A tyrosine in a loop of the target, a DUF1284 domain-containing protein from Lichenihabitans, lies alongside the C-terminal tail of a 67-residue minibinder.

Target: MIALRAHHLLCMLTFVGRGYSASFVQNLAGIVARIDEGESIEIVDGPDDICAPLLTDPDAHCRLTRVRSRDIAASEALDAELGIDARAGSRFSVPPALLMRLRSRFQASSIRGACAGCEWAALCTDVASENFIQSKLQGSGQSAA

Starting binder: SFSPEEIEWIQRRLRRNGIPERAFSRYLRENWERFRRQYPGFSIESVLMLVLMAFAEENGYRLVFEF

The tail meets that tyrosine, Y20, while the binder's third helix and the loop before it face target R18 and the helix carrying L123 and D126. All structures are predicted, and every effect comes from comparing computed interfaces rather than from measurement. Substitutions are always in the binder, and each mutant is compared with the baseline, the best design so far.

## Mutant 1: E57A

Computationally, the binder carrying E57A binds comparably to the baseline. The glutamate in helix 3 rests against target A22, which alanine only grazes. That contact appears to contribute little, and the baseline stands.

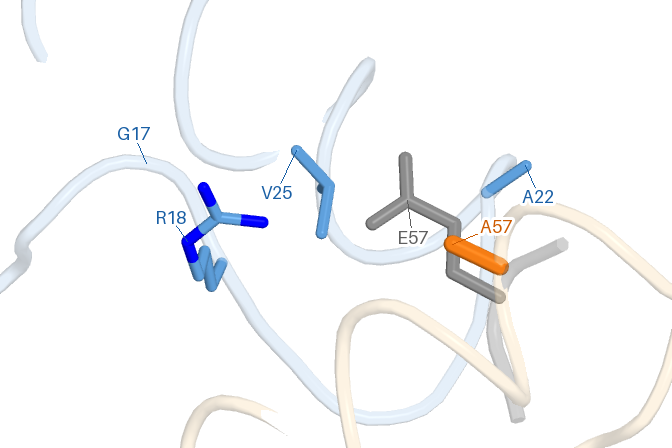
E57A near target R18 and A22, with the old side chain gray, the new one orange and target residues blue. The close-ups each come from a single predicted structure, whose polar contacts are dashed; the description keeps to bonds found in a majority of the models.

## Mutant 2: F42M

Upon F42M, the complex is predicted to form about as readily. The loop phenylalanine spreads across target L123, D126, V127, E130 and Q134, whereas methionine retains only D126 and Q134. Binder S46 settles against D126, and binder F65 leaves target W120. The smaller footprint is tolerated, but the substitution is not kept.

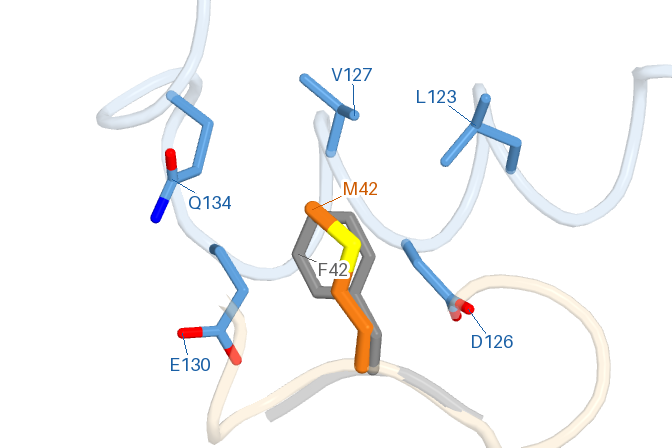
F42M beside target L123, D126, V127, E130 and Q134.

## Mutant 3: E66K

For the E66K mutant, predicted affinity falls sharply. The tail glutamate forms salt bridges with target R66 and R70, and its backbone hydrogen-bonds to Y20. With lysine, the binder cannot be placed reliably, probably because a positive charge now faces those arginines. E66 stays.

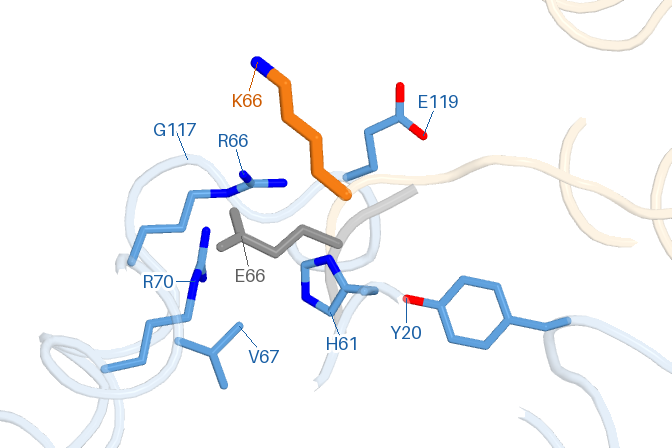
E66K with target Y20, R66 and R70.

## Mutant 4: S46L and E66G

In the model, the binder carrying S46L and E66G compares very unfavorably with the baseline. No dependable binding arrangement emerges. Leucine lacks the hydroxyl with which binder S46 hydrogen-bonds to target D126 and the backbone of A122 and L123, while glycine removes the acid facing target R66 and R70. Either loss could be responsible, and both substitutions are dropped.

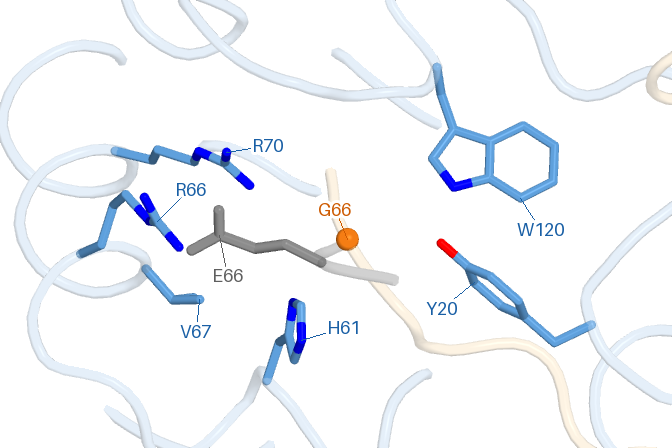
E66G with target Y20, R66 and R70.

## Mutant 5: S43Y

Upon S43Y, the complex is expected to form less readily. The serine, just before helix 3, hydrogen-bonds to target D126 through both backbone and side chain. The mutant's placement is uncertain; tyrosine probably holds its hydroxyl too far out to reproduce that compact arrangement. Serine stays.

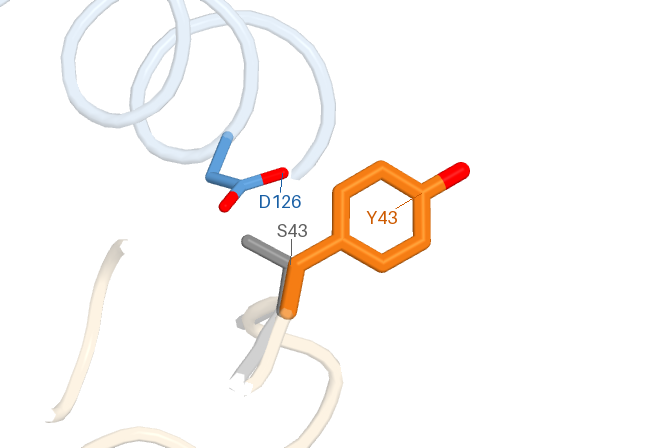
S43Y laid onto the earlier design's pose, beside target D126.

## Mutant 6: F65I

With F65I, modelled affinity drops far below the baseline. The tail phenylalanine lies against target Y20, E119 and W120, and its backbone bonds to Y20. Isoleucine yields no trustworthy docked structure and is discarded. Its branching close to the backbone may hinder the tail from fitting here.

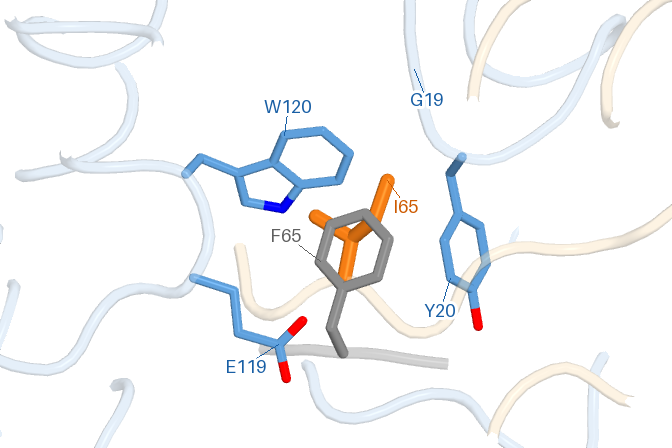
F65I among target Y20, E119 and W120.

## Mutant 7: R62Q and E66D

Computationally, the binder carrying R62Q and E66D binds more favorably than the baseline. Glutamine gives up the salt bridge to target D57, stays against S21 and reaches L54. The shorter aspartate preserves the salt bridges to target R66 and R70, while its backbone bonding moves from Y20 to E119. Retaining the charge probably matters, but the gain cannot be assigned to either substitution alone. This pair enters the baseline.

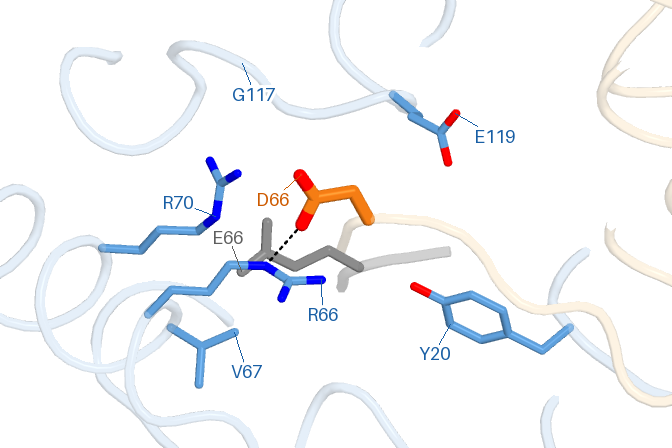
E66D with target Y20, R66, R70 and E119.

## Mutant 8: E45Y

Upon E45Y, the modelled complex forms about as readily. The glutamate near the start of helix 3 only brushes target A122, and tyrosine finds no consistent partner. This position seems peripheral, and the baseline is unchanged.

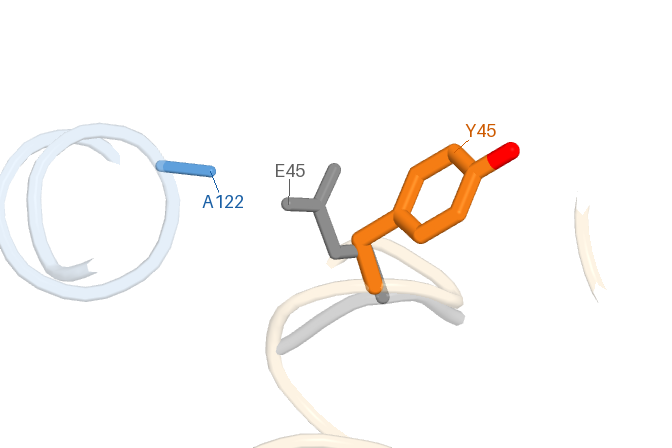
E45Y near target A122.

## Mutant 9: R13K and L63F

For the R13K and L63F mutant, predicted affinity falls. Lysine in helix 1 preserves the salt bridge to target E119. Phenylalanine keeps the tail's backbone bond to Y20 but loses leucine's side-chain contact with it. Binder R16 also parts from E119, and binder Q62 from target L54. The interface seems to loosen, though the substitutions' effects cannot be separated. Neither is kept.

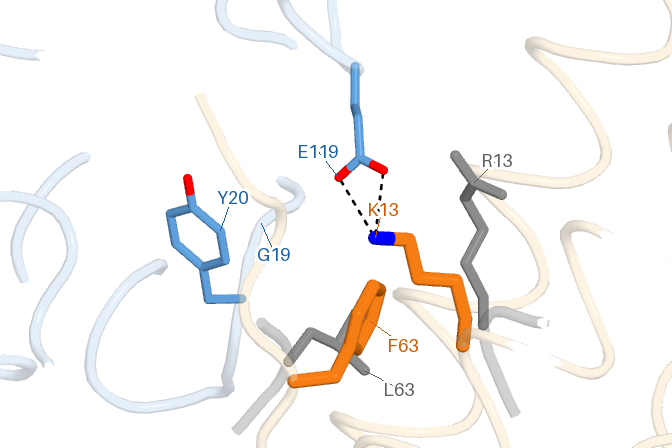
L63F and R13K with target G19, Y20 and E119.

## Mutant 10: V64K

The binder carrying V64K is computed to bind more favorably than the baseline. Valine has no stable partner at this stage, and lysine just reaches target D57, while binder F67 loses contact with Y20. A positive charge near that aspartate may help, but such a light contact hardly explains the gain. K64 is carried forward.

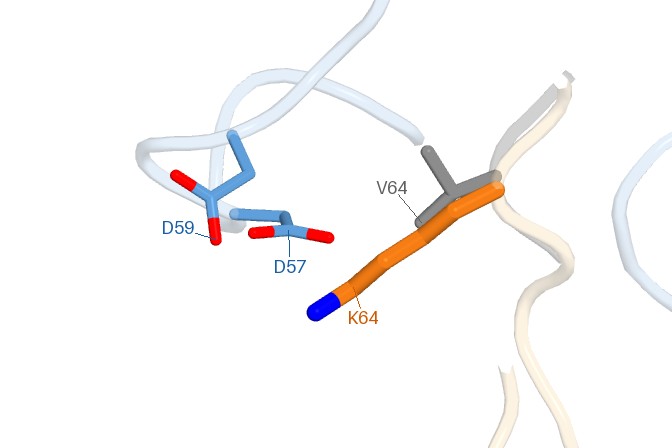
V64K near target D57 and D59.

## Mutant 11: Y39W

Upon Y39W, the complex is predicted to form more readily. Tyrosine, in the loop after helix 2, lies against target Q134. Tryptophan keeps that contact and extends to target V16, although binder F35 leaves R18. The larger ring plausibly covers more nonpolar surface, and W39 joins the baseline.

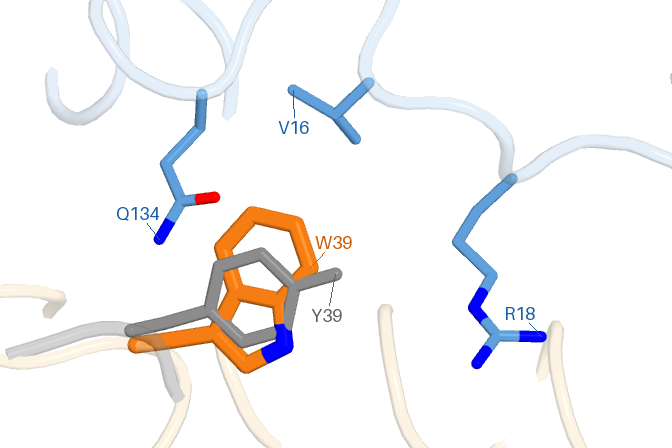
Y39W with target V16, R18 and Q134.

## Mutant 12: F65G

For the F65G mutant, predicted affinity rises. The ring's contacts with target Y20 and W120 disappear, and the glycine backbone hydrogen-bonds to target H61. Binder D66 gains close contact with target R66 and a backbone bond to R70, while binder F67 reaches target F24.

Glycine may let the tail bend into a closer fit that branched isoleucine would resist, although isoleucine was tried on an earlier baseline. G65 is kept.

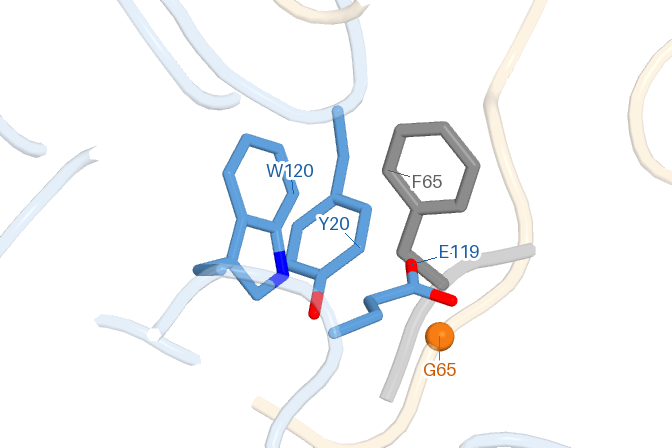
F65G with target Y20, E119 and W120.

## Mutant 13: A54Y

In the model, the binder carrying A54Y binds less favorably than the baseline. Alanine in helix 3 only skims target R18, whereas tyrosine presses against it and forms a hydrogen bond. Binder D66 gains a salt bridge to target R70, but binder L50 loses R18. The bulky ring may disrupt a better existing fit, so alanine stays.

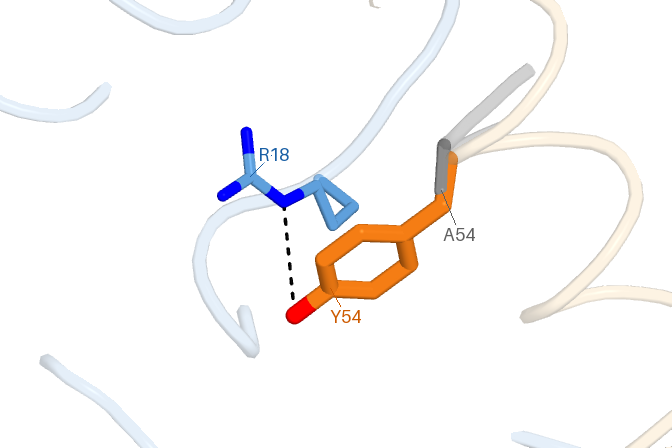
A54Y beside target R18.

## Mutant 14: E57Q

Upon E57Q, the complex is expected to form about as readily. In this baseline, the glutamate forms a salt bridge with target R18 and touches A22. Glutamine hydrogen-bonds to R18 instead, keeps A22 and adds V25. As with alanine earlier, the charge seems dispensable. The baseline stands.

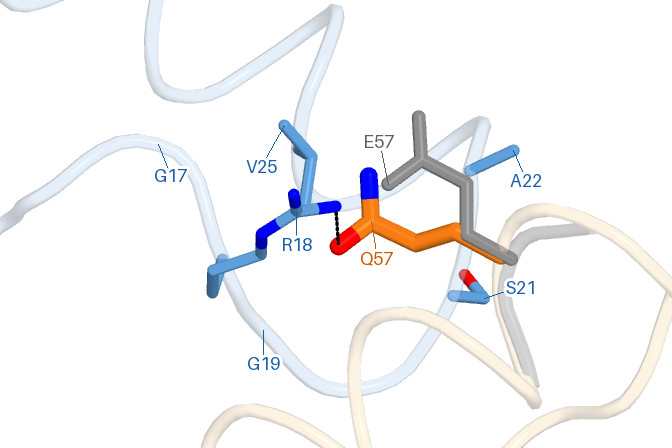
E57Q with target R18, A22 and V25.

## Mutant 15: L63E

With L63E, computed affinity falls steeply. Leucine holds target Y20 through side-chain contact and a backbone hydrogen bond, but the glutamate mutant has no reliable placement and is dropped. A charged group probably suits the aromatic surface poorly. Since phenylalanine also lost the side-chain contact, shape may matter alongside hydrophobicity.

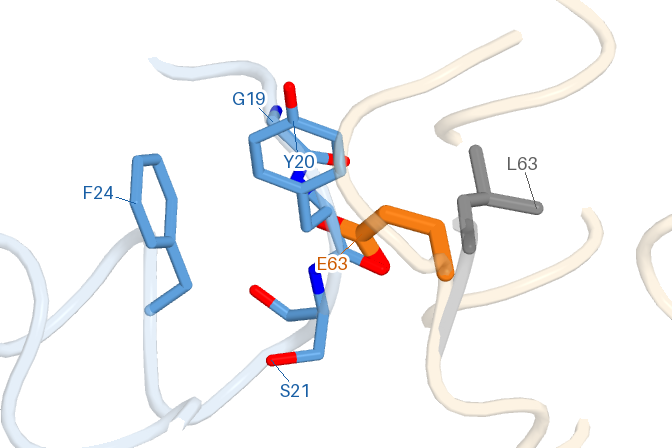
L63E laid onto the earlier design's pose, near target Y20 and F24.

## Mutant 16: Q62M

Computationally, the binder carrying Q62M binds comparably to the baseline. Methionine lies against target S21 and L54 just as glutamine does, and binder D66 gains a salt bridge to target R70. The similar result suggests that the amide is not essential. Glutamine stays.

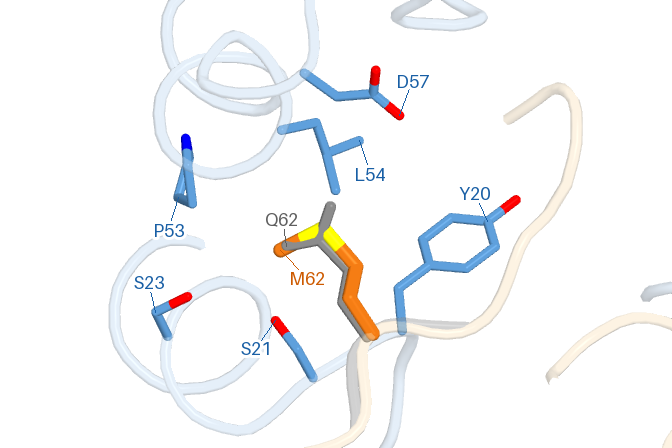
Q62M with target S21, L54 and D57.

## What the predictions favor

The best design is mutant 12, which combines Y39W, R62Q, V64K, F65G and E66D. It has a confidently modelled interface and is predicted to bind far better than the starting binder.

Final binder: SFSPEEIEWIQRRLRRNGIPERAFSRYLRENWERFRRQWPGFSIESVLMLVLMAFAEENGYQLKGDF

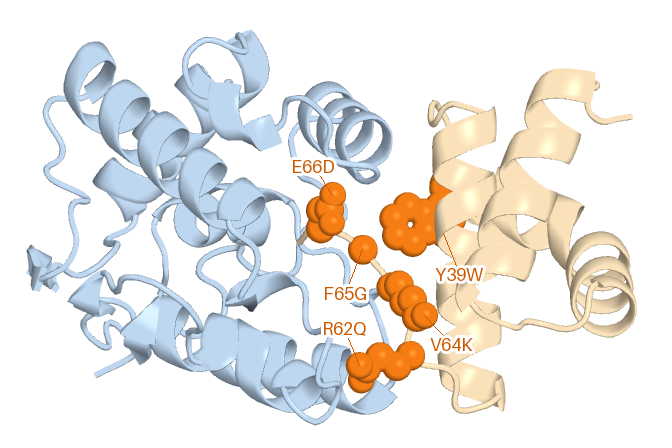
The final complex, with the target pale blue, the binder pale orange and side chains that differ from the start as orange spheres.

In the tail, the predictions favor leucine at 63 against target Y20, lysine at 64 near target D57, flexible glycine at 65 and an acid at 66 facing target R66 and R70. Binder F67, never substituted, sits among target H8, C11, Y20, F24, I50 and H61.

Elsewhere, they favor a large aromatic at 39 reaching target V16 and Q134, with small hydroxyl side chains at 43 and probably 46 for target D126. Binder L50 and M53 supply untested nonpolar contacts around target R18, and binder R13 and R16 pair with target E119. Positions 42, 45, 57 and 62 tolerate the alternatives tried.

The predictions argue against a positive charge at 66, an acid at 63, isoleucine at 65, and bulky tyrosine at 43 or 54.